Scientist: The starting design is a helical minibinder of 84 residues, and its target is the ribosomal silencing factor RsfS from Balneolaceae.

Target: MSKNSSRANQQFNSVDENKTADSDKLIKVITDALIDKKAEDVTVLDVNELTTLADKLVICHAQTDVQIKAIADNVNKETKEQLGEKAWKEEGRETRRWVILDYVNVVVHIFKEELREYYALERMWNDAPSQKFEDQPNQQ

Starting binder: MSEEEKAKELAEIIKMMTVMFTQPIRVALKRGQIGESYLNELIEFKKENKELEKTGDLKKLEELHARLRANREKVLELKKEAAQ

Here is the predicted structure of the unmutated complex.
Amino acid sequence: MSKNSSRANQQFNSVDENKTADSDKLIKVITDALIDKKAEDVTVLDVNELTTLADKLVICHAQTDVQIKAIADNVNKETKEQLGEKAWKEEGRETRRWVILDYVNVVVHIFKEELREYYALERMWNDAPSQKFEDQPNQQ
Amino acid sequence: MSEEEKAKELAEIIKMMTVMFTQPIRVALKRGQIGESYLNELIEFKKENKELEKTGDLKKLEELHARLRANREKVLELKKEAAQ
């Protein structure tokens, strides 16, 4: 049917734009949740132009195993509560030295501080545009 | 921490490294920044890690980890040279 064919083409374009907007919403919720639990040096790498497997990587670190767990739990909580999004795959939760929360288009990496530089994931992606997110203190 | 616990943790770290570095290495290869051997080495490290995880041989896991880090450092050096 010609009407459905035309709508499918427009819907396809709209889906592409909505996916980008959905990634942006996910990034905001994730970065707020990371900062809320005092994750350090929260950095977003835009890998959309470099690979088809993800749009963004979110990289941060923390000082202790306990803090890493708190950060990961808060990201899971806030993405589920605010967006209905659940990580489809998680790695490293037991060791809490390098935790990965995989939301398909966005992949979150939470490092113990000394391991972030040691494994150099960001340097391996040095071609990707990056944006740093920082704690926004109250305006007082 | 026991040697068995250290081996388990190291095998998990090596697994995460081989998984997470595959895409940036594929991108660097596609862009002509590195040769194919660096991707092939990463694939072999993944296979070796799976076997070493079964045996729990900490010394061999430490050697594999060092080889993986050396591959990464060579890739980073080559990417830096290509950007100049």

How does it sit?

Colleague: Every structure and effect here comes from a computer prediction of the interface, not from measurement. The binder's first helix lays Met16, Met17 and Met20 against target Trp98, and Phe21 and Pro24 against target Met124. Along that helix, binder Glu9 and Arg31 form salt bridges with target Arg97 and Asp127, respectively. The third helix runs beside the target stretch from Tyr118 to Asn126. We compare each variant with the reference, the best design up to that point.

Scientist: Binder Phe21 rests against target Tyr119, Leu121 and Met124. Would Phe21Ile leave the design binding any differently?

Colleague: Yes, more weakly, by prediction. Ile21 reaches only Met124, although binder Met20 picks up target Leu121. A shorter, branched side chain probably cannot cover the surface that the ring does.

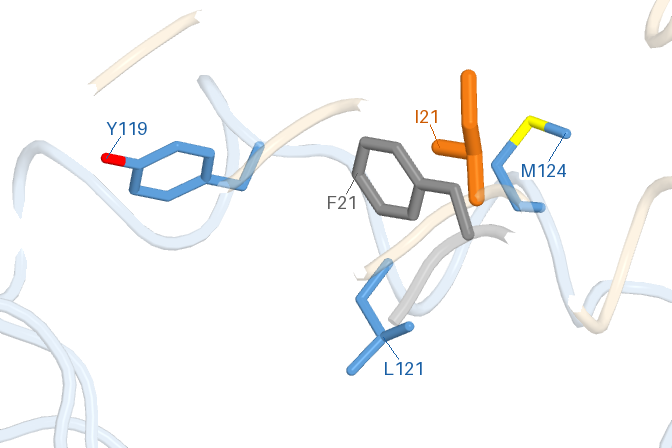
Phe21Ile beside target Tyr119, Leu121 and Met124, with the old side chain gray, the new one orange and target residues blue. Dashes in these pictures mark polar contacts in a single prediction; the discussion ignores those that don't recur across predictions.

Scientist: Binder Ile25 also lies against target Met124. Up, down or flat: binding after Ile25Val?

Colleague: Flat, in the prediction. Val25 only grazes Met124, so the missing carbon seems to matter little. The starting design remains the reference.

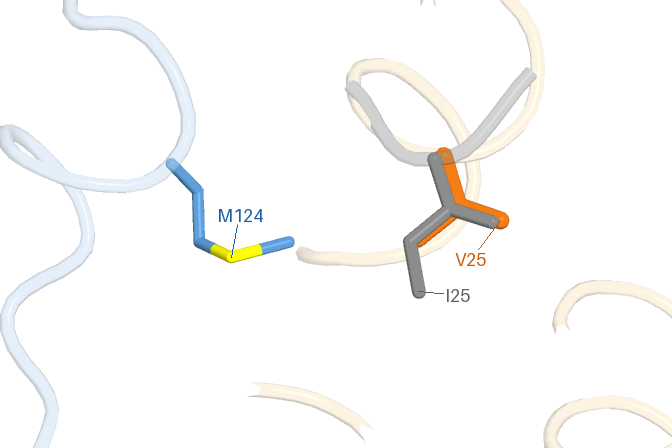
Ile25Val next to target Met124.

Scientist: Binder Val19 has no consistent contact with the target. Does the design bind better with Val19Gln?

Colleague: Yes, it is predicted to bind better, and it becomes the reference. Gln19 brushes target Lys89 and Glu91, while binder Glu12 and Ile13 gain contact with target Thr95. A polar amide may suit those charged neighbours, but such light contact doesn't fully explain the gain.

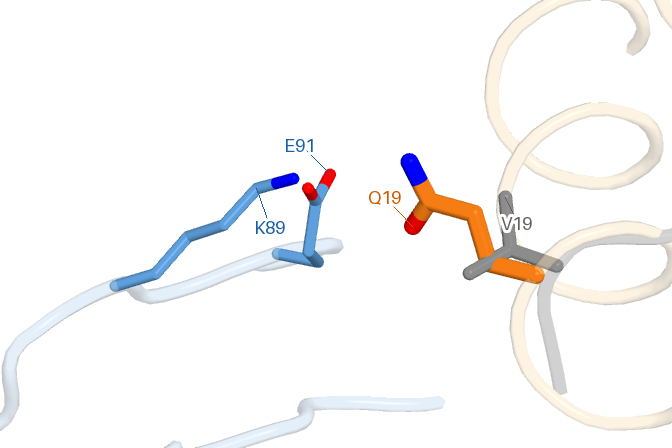
Val19Gln with target Lys89 and Glu91.

Scientist: Binder Met16 nestles among target Glu91, Gly92, Trp98 and Ile100. Tell me whether the Met16Val variant gains or loses affinity.

Colleague: It loses a great deal of predicted affinity, and no reliable bound arrangement emerges. Valine is presumably too short to fill the site, and it is also less comfortable in a helix.

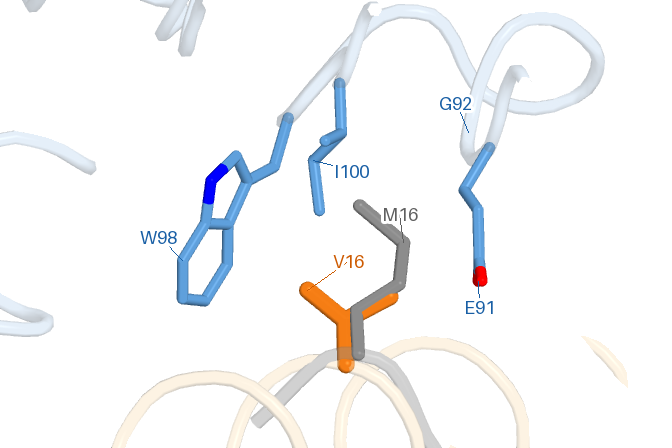
Met16Val with target Glu91, Gly92, Trp98 and Ile100.

Scientist: In the current reference, binder Phe21 contacts target Leu121 and Met124. Is the Phe21Tyr variant a stronger binder?

Colleague: Yes, stronger as modelled, so it joins Val19Gln in the reference. Tyr21 gives up Leu121 but keeps Met124 and forms a hydrogen bond to the backbone of target Tyr119. The added hydroxyl likely anchors the ring while preserving its hydrophobic packing.

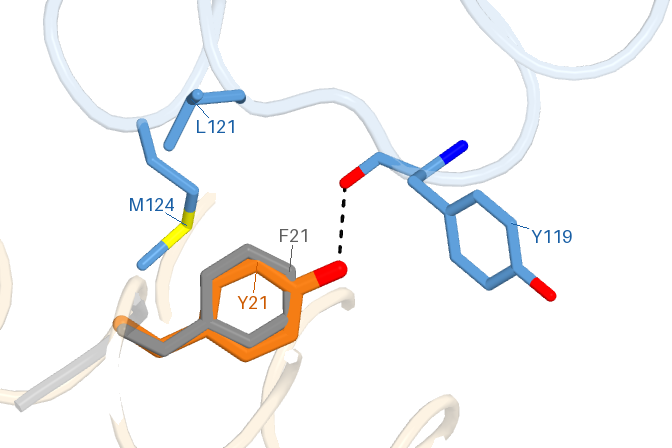
Phe21Tyr among target Tyr119, Leu121 and Met124.

Scientist: Binder Met20 sits on target Trp98, Ile100 and His109. Does Met20Phe bring about stronger binding?

Colleague: No, predicted binding roughly matches the reference, so Met20 stays. Phe20 meets the same residues, while binder Met16 loses touch with target Glu91. This patch on the target's strands apparently accepts either a flexible hydrophobic chain or a ring.

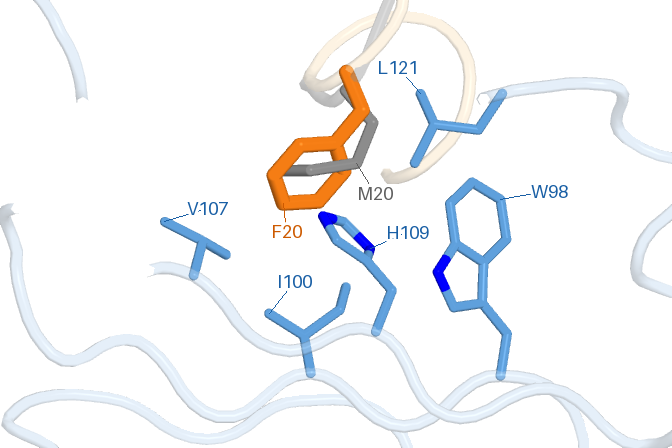
Met20Phe with target Trp98, Ile100, Val107, His109 and Leu121.

Scientist: Binder Glu9 leans on target Thr95 and forms the salt bridge with Arg97. Would Glu9Ile change how well the design binds?

Colleague: Yes, it is expected to bind far more weakly, and its placement on the target becomes uncertain. Isoleucine cannot pair with arginine's positive charge, which suggests that the salt bridge helps secure this end of the helix.

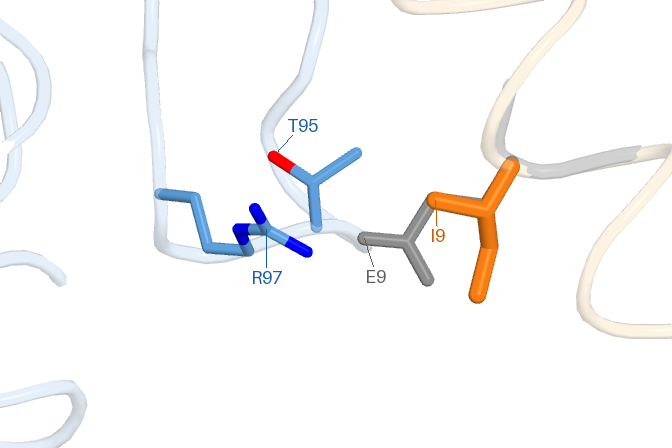
Glu9Ile near target Thr95 and Arg97, with the variant laid onto the earlier design's pose.

Scientist: Take Met16Leu/Val27Glu/Glu73Ser. Binder Met16 occupies its site by target Trp98, Val27 touches target Leu50 and Trp125, and Glu73 pairs with target Arg123. Is binding up, down or flat?

Colleague: Far down in the prediction, with no dependable pose. The mutations reshape a packed side chain, put charge beside hydrophobic residues and remove a salt bridge. Any of these could hurt, and their effects can't be separated.

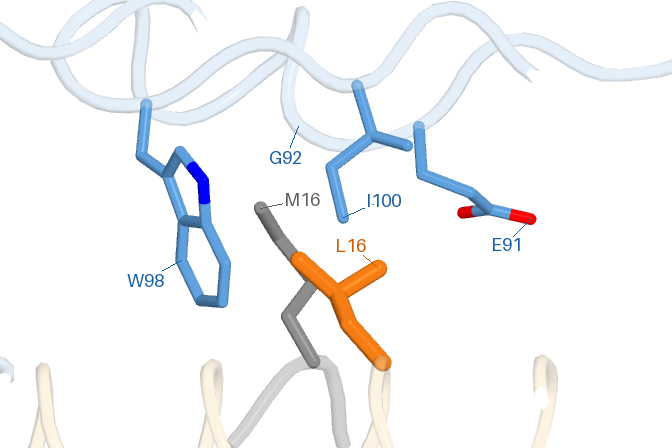
Met16Leu with target Glu91, Gly92, Trp98 and Ile100.

Scientist: Binder Ile13 contacts target Thr95, Trp98 and Tyr119, and Val27 and Glu73 have the partners just described. Does the design bind better with Ile13Leu/Val27Ala/Glu73Arg?

Colleague: No, it is predicted to bind much worse, and the complex has no convincing geometry. Arg73 could repel target Arg123, Ala27 offers less hydrophobic surface, and Leu13 branches differently. No one mutation can be singled out.

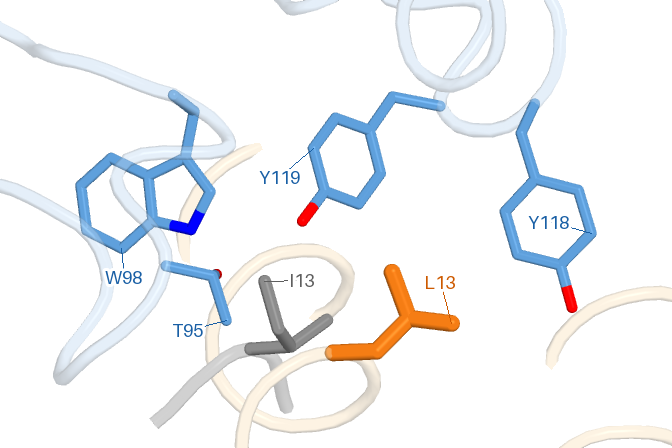
Ile13Leu with target Thr95, Trp98, Tyr118 and Tyr119.

Scientist: Binder Gln23 hydrogen-bonds to target Thr51 and lies against Leu53 and Trp125. Does the Gln23Met variant gain or lose affinity?

Colleague: It loses predicted affinity. Met23 touches all the same residues, but the hydrogen bond is gone. Glutamine probably suits this spot because its stem meets the hydrophobic residues while its amide pairs with the threonine.

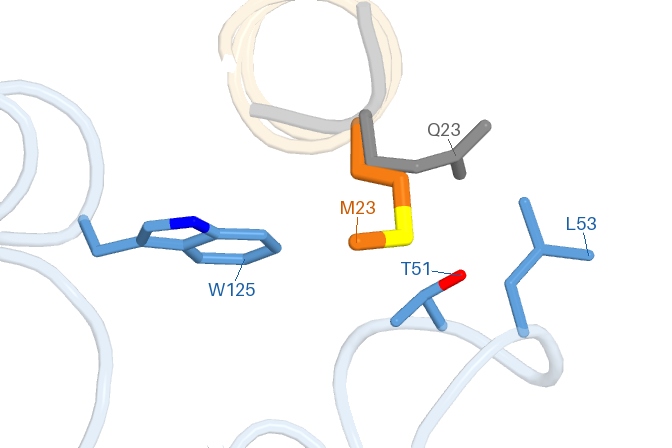
Gln23Met with target Thr51, Leu53 and Trp125.

Scientist: Binder Tyr21 bonds to the backbone of target Tyr119 and rests on Met124. Is the Tyr21Ile variant a stronger binder?

Colleague: No, it's a much weaker binder as modelled. Ile21 keeps Met124 but cannot make the hydrogen bond, and binder Met20 slips off target Ile100. The drop exceeds that for Phe21Ile, plausibly because both a ring and a hydroxyl are lost.

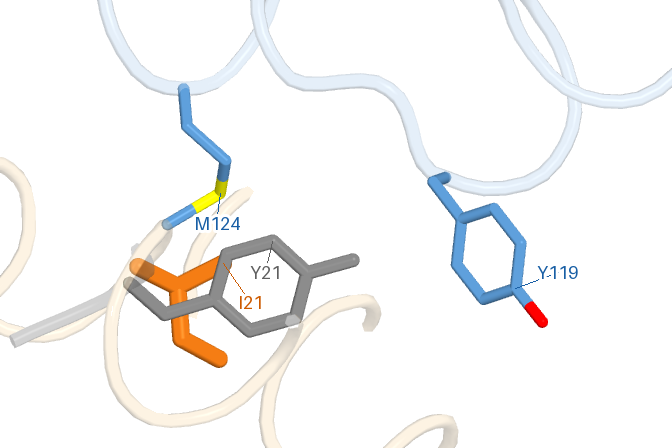
Tyr21Ile beside target Tyr119 and Met124.

Scientist: Starting from that same tyrosine and its contacts, does Tyr21Leu bring about stronger binding?

Colleague: No, predicted binding weakens sharply. Leu21 also keeps only Met124. Binder Met20 loses target Ile100 and His109, and binder Ile25 loses target Met124. Moving the branch point doesn't help, which suggests that tyrosine also holds its neighbours in position.

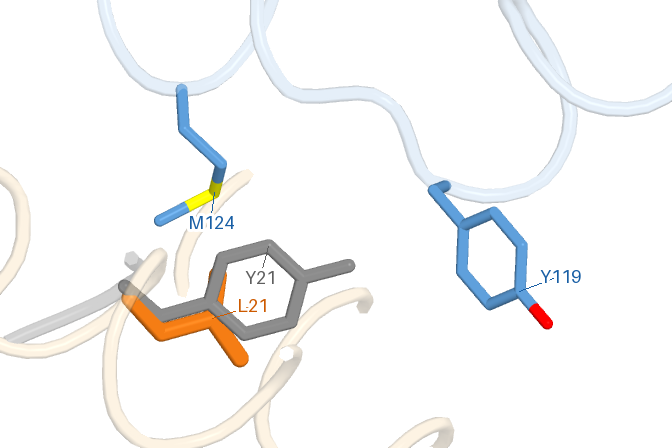
Tyr21Leu beside target Tyr119 and Met124.

Scientist: Binder Met17 lies against target Trp98 and Tyr119. Binder Arg31 forms a salt bridge with target Asp127, which binder Gln33 just skims from a loop. Would Met17Gln/Arg31His/Gln33Arg bind any differently from the reference?

Colleague: Yes, far more weakly by prediction, and it finds no trustworthy position on the target. Gln17 brings a polar group to an aromatic patch, and histidine is shorter than arginine and mostly uncharged. Both are plausible causes, but neither is tested alone.

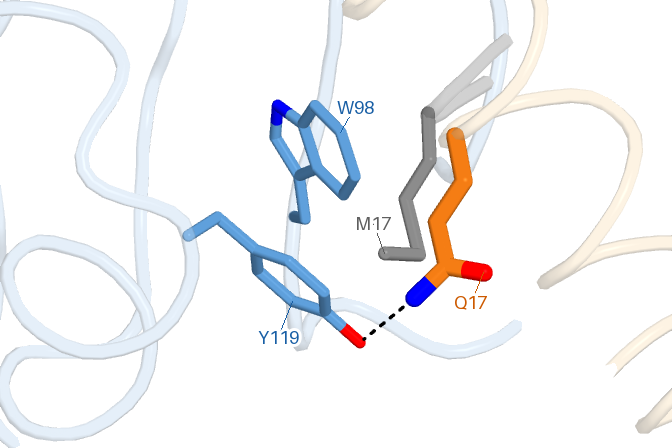
Met17Gln with target Trp98 and Tyr119.

Scientist: Binder Met16 still touches target Glu91, Gly92, Trp98 and Ile100. Up, down or flat after Met16Trp?

Colleague: Steeply down, as computed. Trp16 keeps Gly92 and Trp98 but loses the others. Binder Glu9 leaves target Thr95, binder Glu12 loses its hydrogen bond to the backbone of target Gly92, and binder Met17 leaves target Trp98. The bulky ring probably displaces the helix. Together with valine's result, that points to a site needing reach without bulk.

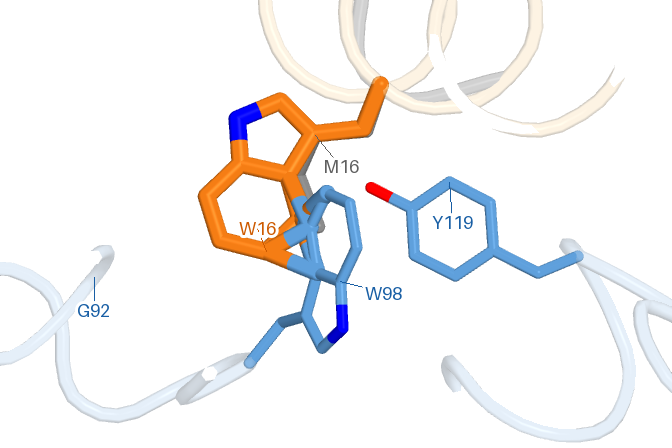
Met16Trp with target Gly92, Trp98 and Tyr119, with the old binder laid onto the new pose.

Scientist: Binder Tyr21 meets target Tyr119 and Met124, Gln33 skims target Asp127, and Glu73 pairs with target Arg123. Does the design bind better with Tyr21Leu/Gln33Met/Glu73Asp?

Colleague: No, worse in the prediction. Leu21 lacks the hydrogen bond, Met33 still only skims Asp127, and the shorter Asp73 makes no lasting contact. Binder Met20 and Ile25 again lose packing, and binder Arg72 no longer sits close to target Arg123. The decline is milder than with Tyr21Leu alone. Easing that like-charge pairing might contribute, but the contacts don't settle it.

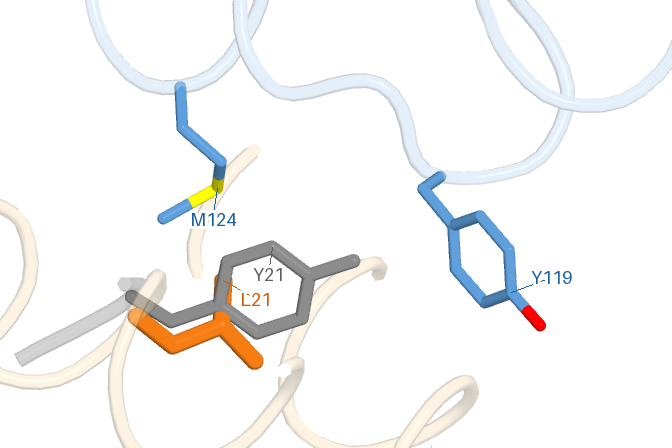
Tyr21Leu with target Tyr119 and Met124.

Scientist: Binder Lys46 and Lys59 have no regular target partners. Binder Arg72 hydrogen-bonds to the backbone of target Tyr118 and Tyr119, contacts Ala120 and Met124, and lies near Arg123. Does Lys46Ser/Lys59Glu/Arg72Ala gain or lose affinity?

Colleague: It gains predicted affinity and becomes the reference. Ser46 and Glu59 stay clear of the target, and Ala72 only brushes Met124. Binder His65 gains a hydrogen bond to target Tyr119, and binder Arg69 shifts its bond from the side chain of target Tyr118 to its backbone. Removing Arg72 may relieve repulsion from Arg123 and let its neighbours settle. But all three mutations make the binder less positive, and none can take the credit alone.

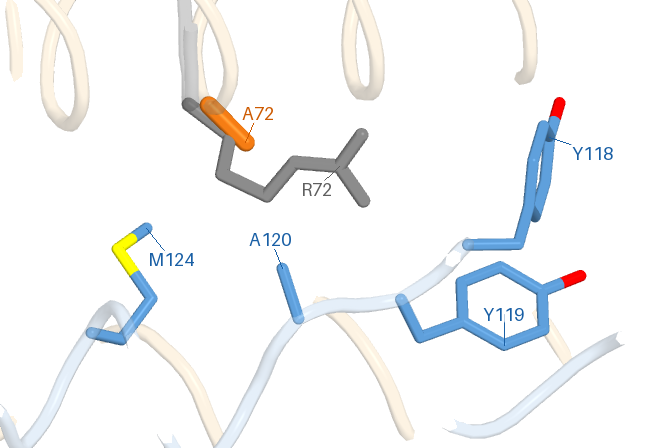
Arg72Ala with target Tyr118, Tyr119, Ala120 and Met124.

Scientist: Which design comes out best overall?

Colleague: That last one, carrying Val19Gln/Phe21Tyr/Lys46Ser/Lys59Glu/Arg72Ala. It is predicted to bind far better than the starting design, with a confidently modelled interface.

Final binder: MSEEEKAKELAEIIKMMTQMYTQPIRVALKRGQIGESYLNELIEFSKENKELEKTGDLEKLEELHARLRANAEKVLELKKEAAQ

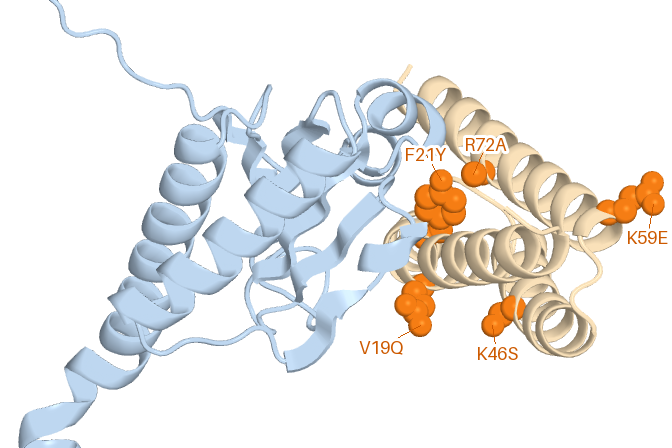
The whole final complex, with the target pale blue, the binder pale orange and the side chains that differ from the start as orange spheres.

Scientist: So what does this target want from a binder?

Colleague: The predictions favor a helix with a hydrophobic face over target Trp98, Ile100, Tyr119 and Met124, involving binder positions 13, 16, 17, 20, 21 and 24. Position 16 favors long, slender methionine. Position 21 favors an aromatic ring, especially tyrosine with its hydrogen bond to the target backbone. There is some freedom at 20, methionine or phenylalanine, and at 25, isoleucine or valine.

Around that face, they favor polar partners: binder Glu9 for target Arg97, binder Gln23 for target Thr51, and binder Gln19 near target Lys89 and Glu91. The best design also keeps Arg31 paired with target Asp127 and has less positive charge, notably near target Arg123, though neither feature is tested in isolation.

They disfavor valine or tryptophan at 16, isoleucine or leucine at 21, and trading the polar contacts at 9 and 23 for hydrophobic side chains.